# Nanobody variants against a bacterial DUF1579 domain-containing protein

The target is a DUF1579 domain-containing protein from bacteria.

Target sequence: MKHSLVSFTRFALVTAVVLLGNSARAEDKEKSKPVELELIKASIGVWDAACEVWPQGRDKESVKLKGVETNRAYGEYWLASDFESEFMGQVSKVHSIVGYDLNQGKLVGKIIDHGPYMATMTGDYDQKAKTITWTTKVKTSSGKPMEQKTTVTLKSADKRLLVLSMLNQNTKKFSEFMRITYTRRK

Starting nanobody, with residues numbered sequentially along each chain: QVQLVESGGGLVQPGGSLRLSCVASGFNFSGGPNLYLGWFRQAPGKEREGLSLINVLDVSKTSYSDSVKGRFTISRDNAKNTVYLQMNSLKPEDTAVYYCVAADFELRLLLIYWGQGTQVTVSS

Folding the sequences together gives this model.
Amino acid sequence: MKHSLVSFTRFALVTAVVLLGNSARAEDKEKSKPVELELIKASIGVWDAACEVWPQGRDKESVKLKGVETNRAYGEYWLASDFESEFMGQVSKVHSIVGYDLNQGKLVGKIIDHGPYMATMTGDYDQKAKTITWTTKVKTSSGKPMEQKTTVTLKSADKRLLVLSMLNQNTKKFSEFMRITYTRRK
Amino acid sequence: QVQLVESGGGLVQPGGSLRLSCVASGFNFSGGPNLYLGWFRQAPGKEREGLSLINVLDVSKTSYSDSVKGRFTISRDNAKNTVYLQMNSLKPEDTAVYYCVAADFELRLLLIYWGQGTQVTVSS
């Protein structure tokens, strides 16, 4: 009955998984190390990823994927990440370097895939909320910049929740588009 | 904007064959090694089932679900922006609406576009 034209917006997800325990900053008034270094250290390891995407919006059917993220230190300030996911027997691979830039006092990173996509990101840690907010500017298929926000909530030492939201230009509100539940592999 | 239009559905007897076609427009088929075309189906009262994907740049990146492996063959003609599903040895349980899909991996994100579907009915 219905033959509809559907407008699709392409979005790029920029993520880095950084976790921290919550005690060190409250106890150290001498500021011996940036708390972000503990986030990087806590992220090391292999993480199972349960991904859910709503390509037609949250009121429509989701698509679920499984992935694995393998995180290794490069010095104290940097985390090298390899993310792999599978959809119907097809494998996608993503590589990122994230870390703490002392000169900016911010988390920073770059992310690439095995295809043509690349993004640069900056992040801030809210210790009270136990949440890292990554900000990325990507271009839409029309070439216009689009702002995307990714939050990573530290649920425990072994569990993280990543939520990717896109800015709706009409409502000026971010709407959730994708979610990843990370669980540390034993 | 992306459009996917299926054709080639219909009624066929068990053991028969059909060839589905899907013309894609609004895609740049040279848009990257992460772009796949493929087929899903949905039988009455069931959830959509993924059947096959083929990479638009590298045909060696082709996959099939176990339910159709060996009976169905996916192929593509990039000059015509078309993907095909050759369905052989059809069974009554293959009766479903068949959807053309485009799937693109962008970093961790999977972008999916659906066609409107074409009915395939396998019965005596």

Structures and outcomes alike are computed rather than measured, with each effect drawn from a comparison of predicted interfaces.

## Round 1: Phe105→Thr, Leu107→Val, Arg108→Thr

Three swaps in the binder's CDR3, Phe105→Thr, Leu107→Val and Arg108→Thr, are predicted to destabilize the complex greatly. Phe105 rests against target Phe87 and Ser92, whereas threonine only grazes Ser92. Leu107 lies along target Ile111, Ile112, Asp113 and Tyr117, its backbone hydrogen-bonded to Asp113; valine holds no lasting contact. Thr108 touches target Ile111 but gives up arginine's salt bridge to Glu69.

The binder also shifts. The shorter side chains probably leave the site underfilled, though their effects cannot be separated. The start remains the running best.

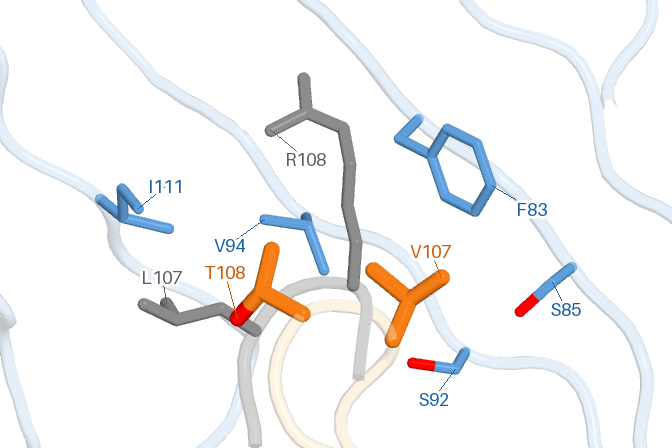
Leu107→Val and Arg108→Thr near target Phe83, Val94 and Ile111, with the old binder overlaid on the new pose, old side chains gray, new ones orange and target residues blue. Here and below, any dashes link polar atoms that lie close in one sampled model; only those that persist from model to model count as bonds in the text.

## Round 2: Arg108→Lys

With Arg108→Lys alone, the binder is predicted to bind more tightly. Lysine keeps the salt bridge to target Glu69 and the contact with Phe83. It leaves target Leu13 but adds packing against Val94 and Ile111 and a hydrogen bond to Tyr182. Its slim chain and compact charged tip may suit this largely hydrophobic site better than arginine's broad guanidinium group. Lys108 is carried forward in the new running best.

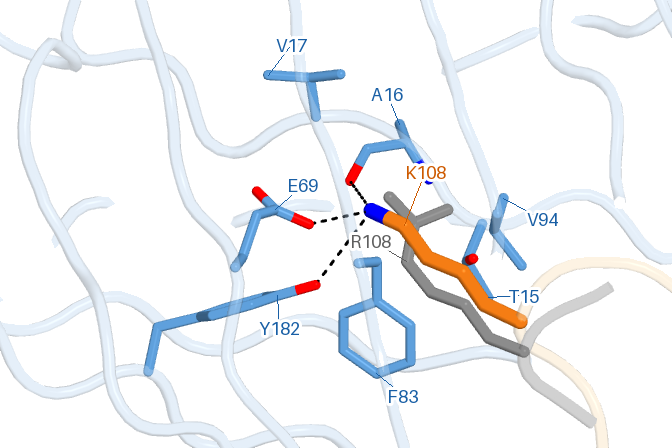
Arg108→Lys among target Glu69, Phe83, Val94 and Tyr182.

## Round 3: Leu109→Gly

The modelled interaction gets weaker with Leu109→Gly. This CDR3 leucine sits against target Met166, Phe177 and Met178, while glycine hardly reaches Met178. Binder Leu107 also loses target Met118. Uncovering the hydrophobic patch is the likely cost, perhaps compounded by a more flexible loop. Leu109 stays.

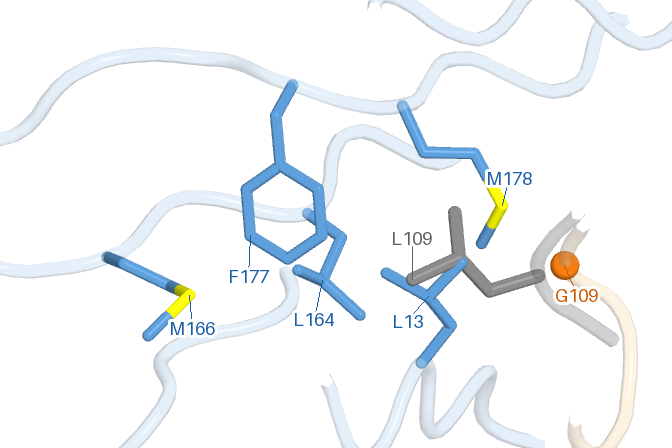
Leu109→Gly beside target Met166, Phe177 and Met178.

## Round 4: Asp104→Asn, Phe105→Asp, Lys108→Val

Combining Asp104→Asn, Phe105→Asp and Lys108→Val in CDR3 gives a large predicted loss. Asn104 lacks aspartate's hydrogen bond to target Tyr117. Asp105 hydrogen-bonds to target Ser92 but cannot reproduce the ring's packing against Phe87 and Gln90. Val108 still meets target Phe83 and Val94, with no polar tip for Glu69 or Tyr182.

The binder moves, and its Tyr36 loses a hydrogen bond to target Gln90. Any of the three swaps could contribute, and none is kept.

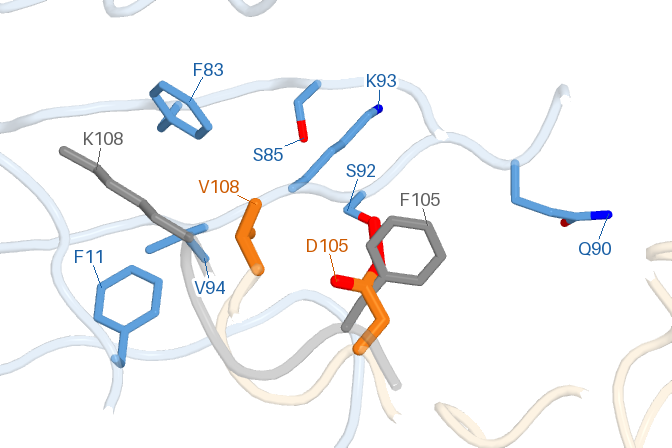
Lys108→Val and Phe105→Asp with target Phe83, Gln90, Ser92 and Val94.

## Round 5: Ala103→Trp, Phe105→Ser, Lys108→Thr

The variant carrying Ala103→Trp, Phe105→Ser and Lys108→Thr is predicted to bind far worse. In CDR3, Ala103 touches only target Phe87, while tryptophan also reaches Glu86, Gln90 and Ser92. Ser105 trades aromatic packing for a hydrogen bond to target Ser92, and Thr108 forfeits the links to target Glu69 and Tyr182.

The binder settles differently and picks up contacts elsewhere, but these apparently cannot replace what Phe105 and Lys108 supply. The tryptophan's own effect is unknown. The running best is unchanged.

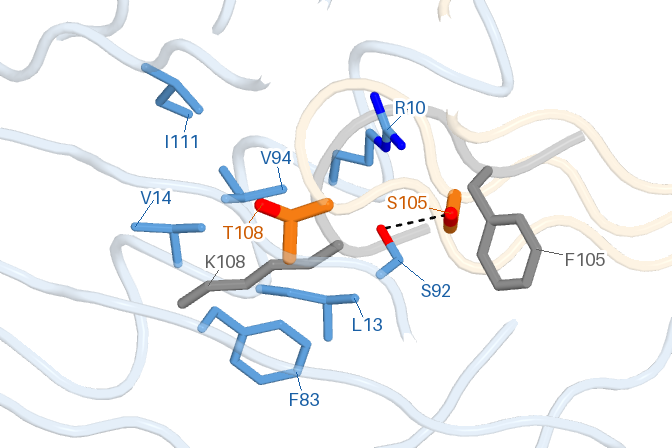
Lys108→Thr and Phe105→Ser near target Phe83, Ser92, Val94 and Ile111.

## Round 6: Asp104→Glu

Asp104→Glu leaves predicted binding about the same. Glutamate preserves the charge and the hydrogen bond to target Tyr117, and its longer chain also leans on that residue. Meanwhile, binder framework Arg48 loses its packing against target Glu61. Either acid seems acceptable here, and the running best retains Asp104.

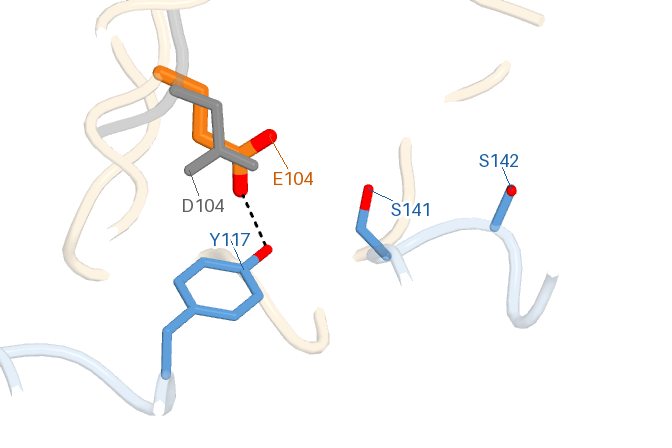
Asp104→Glu next to target Tyr117, Ser141 and Ser142.

## Round 7: Glu106→Val

The modelled interaction holds roughly steady with Glu106→Val in CDR3. Valine gives up a salt bridge to target Lys139, stays against Tyr117 and adds Val138. Binder Asn28 and Asp104 gain hydrogen bonds to target Ser141, while binder Leu107 and Lys108 lose some packing. The gains and losses plausibly cancel, suggesting that this salt bridge is replaceable. The swap is not adopted in this round.

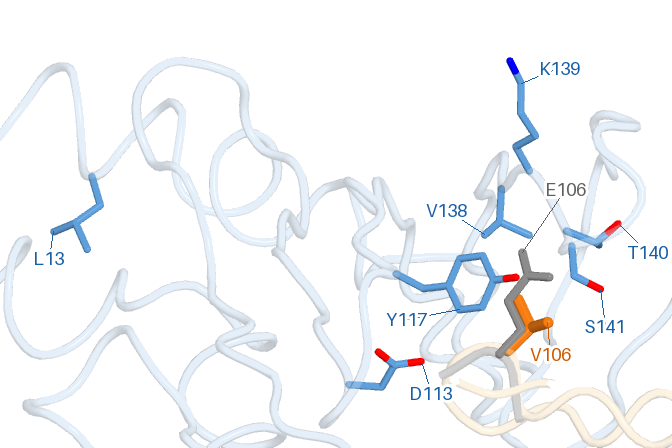
Glu106→Val with target Tyr117, Val138, Lys139 and Ser141.

## Round 8: Tyr36→Met, Leu107→Met, Leu109→Phe

Together, Tyr36→Met, Leu107→Met and Leu109→Phe are predicted to destabilize the complex. In CDR1, Met36 still touches target Gln90 but loses tyrosine's hydrogen bond. Met107 keeps the backbone bond to target Asp113 while losing Tyr117 and Met118. Phe109 retains target Met178 and exchanges Met166 and Phe177 for Phe11, Leu13 and Leu164.

All three replacements are hydrophobic, so the loss may reflect poorer shape matching, the missing hydrogen bond, or both. The set is dropped.

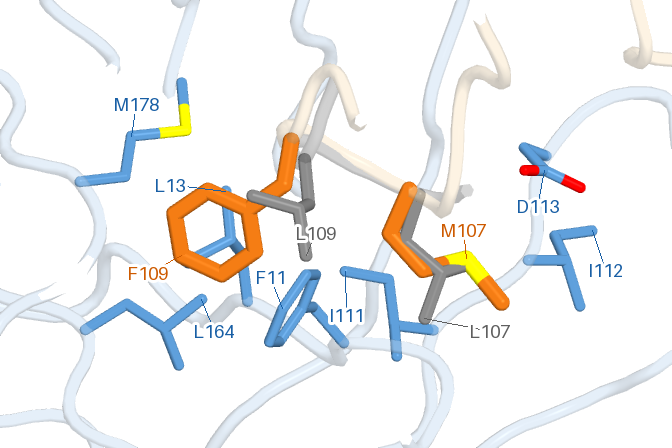
Leu107→Met and Leu109→Phe among target Phe11, Ile111, Asp113, Leu164 and Met178.

## Round 9: Tyr36→Lys, Leu53→Asn, Leu111→Ala

A large predicted loss follows Tyr36→Lys, Leu53→Asn and Leu111→Ala. Lys36 contacts target Gln90 without hydrogen-bonding to it. In CDR2, Leu53 spans target Phe87, Met88 and Gln90, whereas asparagine engages only Met88, partly through a hydrogen bond to its backbone. In CDR3, Ala111 falls short of target Phe177.

The binder is displaced, and its Asn34 and Ser63 lose hydrogen bonds to target Asp113 and Met88, respectively. Reduced hydrophobic coverage is a plausible cause, though no swap is isolated. The running best stands.

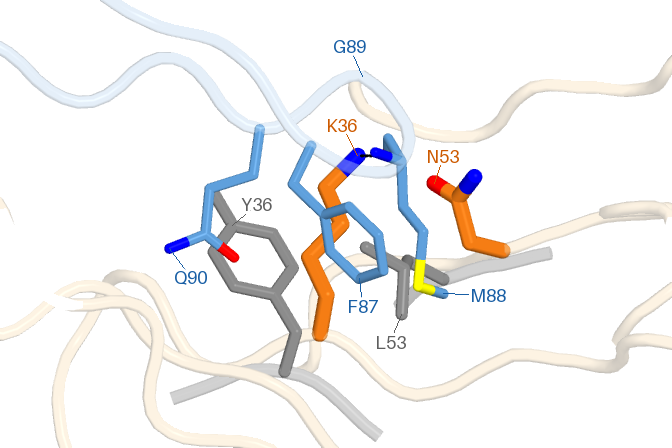
Leu53→Asn and Tyr36→Lys facing target Phe87, Met88, Gly89 and Gln90.

## Round 10: Leu107→Asn

With the single swap Leu107→Asn, the binder is predicted to bind far more weakly. The backbone hydrogen bond to target Asp113 survives, but leucine's broad packing, reaching to target Tyr117 and Met118, shrinks to Ile111 alone. Neighbouring binder Lys108 loses target Ile111 and Tyr182, and binder Glu106 comes off Tyr117.

Asparagine is close to leucine in size, so its polarity is the likely problem. Leucine appears both to cover this surface and to position its neighbours, and it stays.

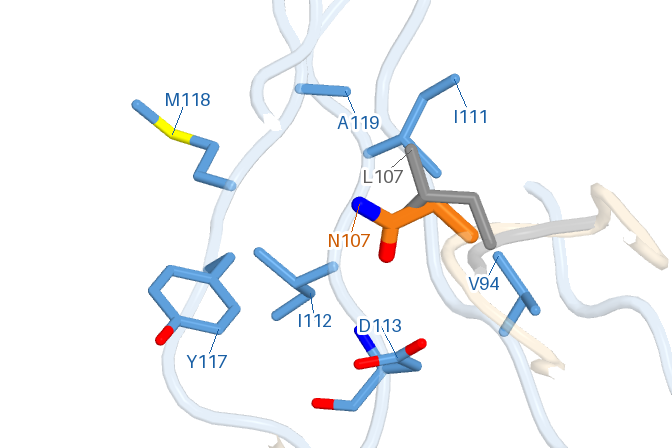
Leu107→Asn beside target Ile111, Ile112, Asp113, Tyr117 and Met118.

## Round 11: Asp104→Glu, Glu106→Val, Leu110→Ile

The CDR3 swaps Asp104→Glu, Glu106→Val and Leu110→Ile are predicted to stabilize the complex. Glu104 packs against and hydrogen-bonds to both target Tyr117 and Ser141. Val106 again trades the salt bridge with target Lys139 for contact with Val138. Ile110 meets target Leu65 and Phe87, as leucine does. Elsewhere, binder Asn28 forms a backbone hydrogen bond with target Ser141, and binder Val101 and Leu111 reach target Met88 and Thr140, respectively.

The first two swaps each change little alone, and the third is not tested separately. The gain could come from cooperation around target Ser141, from isoleucine's shape, or from both. All three enter the running best.

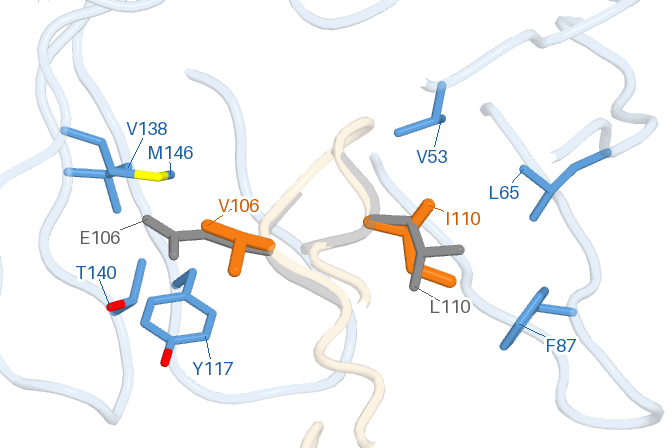
Glu106→Val and Leu110→Ile with target Leu65, Phe87, Tyr117 and Val138.

## Round 12: Phe27→Asn

Phe27→Asn in CDR1 makes no appreciable difference to predicted binding. Phenylalanine only brushes target Ser141, and asparagine has no persistent partner. Binder Asn28 loses its backbone bond to Ser141, which suggests that this bond contributes little by itself. The running best keeps Phe27.

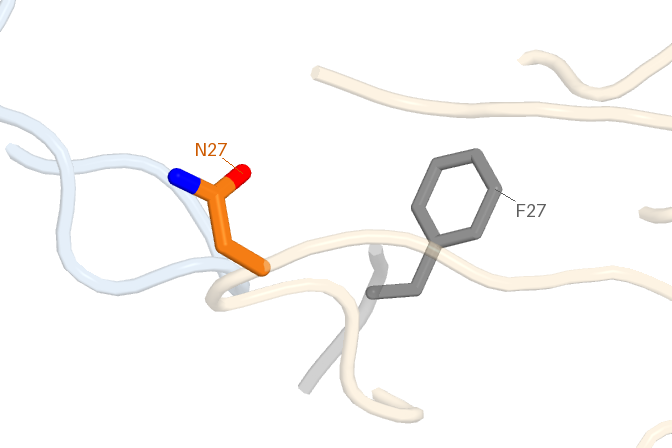
Phe27→Asn with the old binder overlaid on the new pose and no target residue near enough to draw.

## Round 13: Leu53→Trp, Lys108→Asn, Leu109→Glu

The modelled interaction gets much weaker with Leu53→Trp, Lys108→Asn and Leu109→Glu. Trp53 meets the same target residues as leucine. Asn108 keeps target Val94 and Ile111 but loses Glu69, Phe83 and Tyr182. Glu109 hydrogen-bonds to target Gln148 in place of leucine's packing against Met146, Phe177 and Met178.

A broken salt bridge and a charge beside a hydrophobic patch are the likeliest costs, although their shares are unknown. None of the swaps is carried forward.

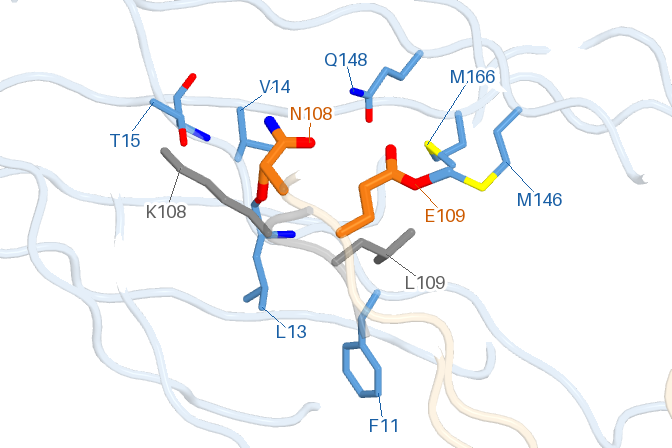
Lys108→Asn and Leu109→Glu near target Met146, Gln148 and Met166.

## Round 14: Asn34→Phe

Asn34→Phe in CDR1 brings a predicted loss. Asparagine hydrogen-bonds to target Asp113, while phenylalanine spreads over Ser92, Asp113, His114 and Gly115. Binder Val101 and Trp114 also lose target Met88 and Pro55, respectively. The ring touches more of the target but probably covers the carboxylate without replacing its polar partner. Asn34 is retained.

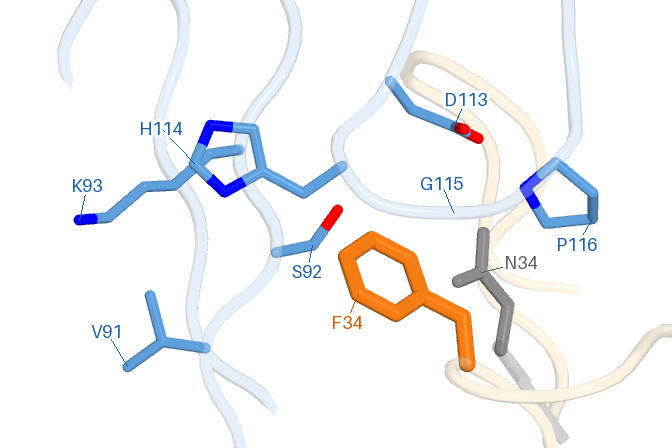
Asn34→Phe against target Ser92, Asp113, His114 and Gly115.

## Round 15: Phe105→Trp, Lys108→Arg, Ile112→Met

With Phe105→Trp, Lys108→Arg and Ile112→Met in CDR3, the binder is predicted to bind worse. Trp105 keeps target Phe87, Gln90 and Ser92, and Met112 keeps target Pro55, Val63 and Phe87, so their own contacts explain little. Arg108 preserves the salt bridge to target Glu69 but loses Val94, Ile111 and Tyr182. This agrees with the preference for lysine in round 2, though the other swaps may contribute. The running best is unchanged.

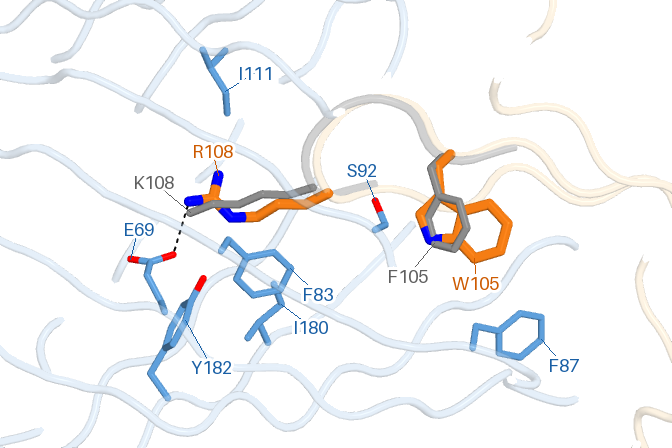
Lys108→Arg and Phe105→Trp among target Glu69, Phe83, Phe87 and Tyr182.

## The overall best: Asp104→Glu, Glu106→Val, Arg108→Lys, Leu110→Ile

The round 11 design ranks highest and is predicted to bind far better than the start.

Its sequence: QVQLVESGGGLVQPGGSLRLSCVASGFNFSGGPNLYLGWFRQAPGKEREGLSLINVLDVSKTSYSDSVKGRFTISRDNAKNTVYLQMNSLKPEDTAVYYCVAAEFVLKLILIYWGQGTQVTVSS

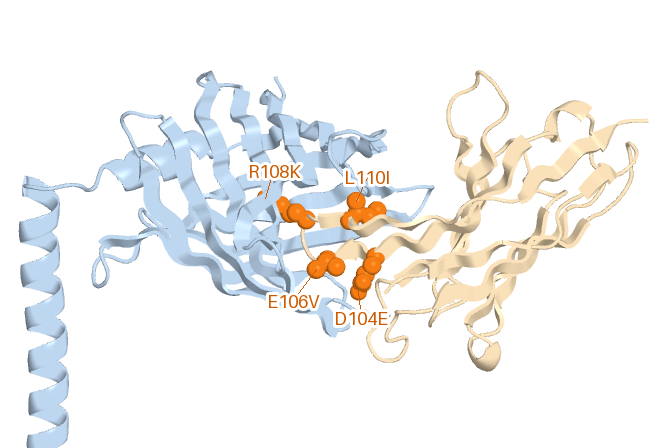
The whole final complex, with the target pale blue, the binder pale orange and the side chains that differ from the start as orange spheres.

## What this target wants from a binder

The predictions favor a largely hydrophobic CDR3 with one well-placed positive charge. Single swaps give the clearest support to three binder residues: Leu107 along target Ile111 to Asp113, Lys108 reaching target Glu69 and Tyr182, and Leu109 on target Phe177 and Met178. Binder Phe105 also looks worth keeping against target Phe87, although that evidence comes only from combined swaps. Binder Glu104, Val106 and Ile110 are favored as a set.

Outside CDR3, the predictions favor a small hydrogen-bonding residue, Asn34, opposite target Asp113. Less directly, they support binder Tyr36 as a polar partner for target Gln90 and binder Leu53 as hydrophobic cover for target Phe87 and Met88. Binder position 27 appears tolerant.

The changes to avoid in the binder are a polar residue at 107, glycine at 109 and a bulky ring at 34. Every combination with a short, uncharged residue at 108 or a small polar one at 105 also brings a large predicted loss, as does the one with an acid at 109.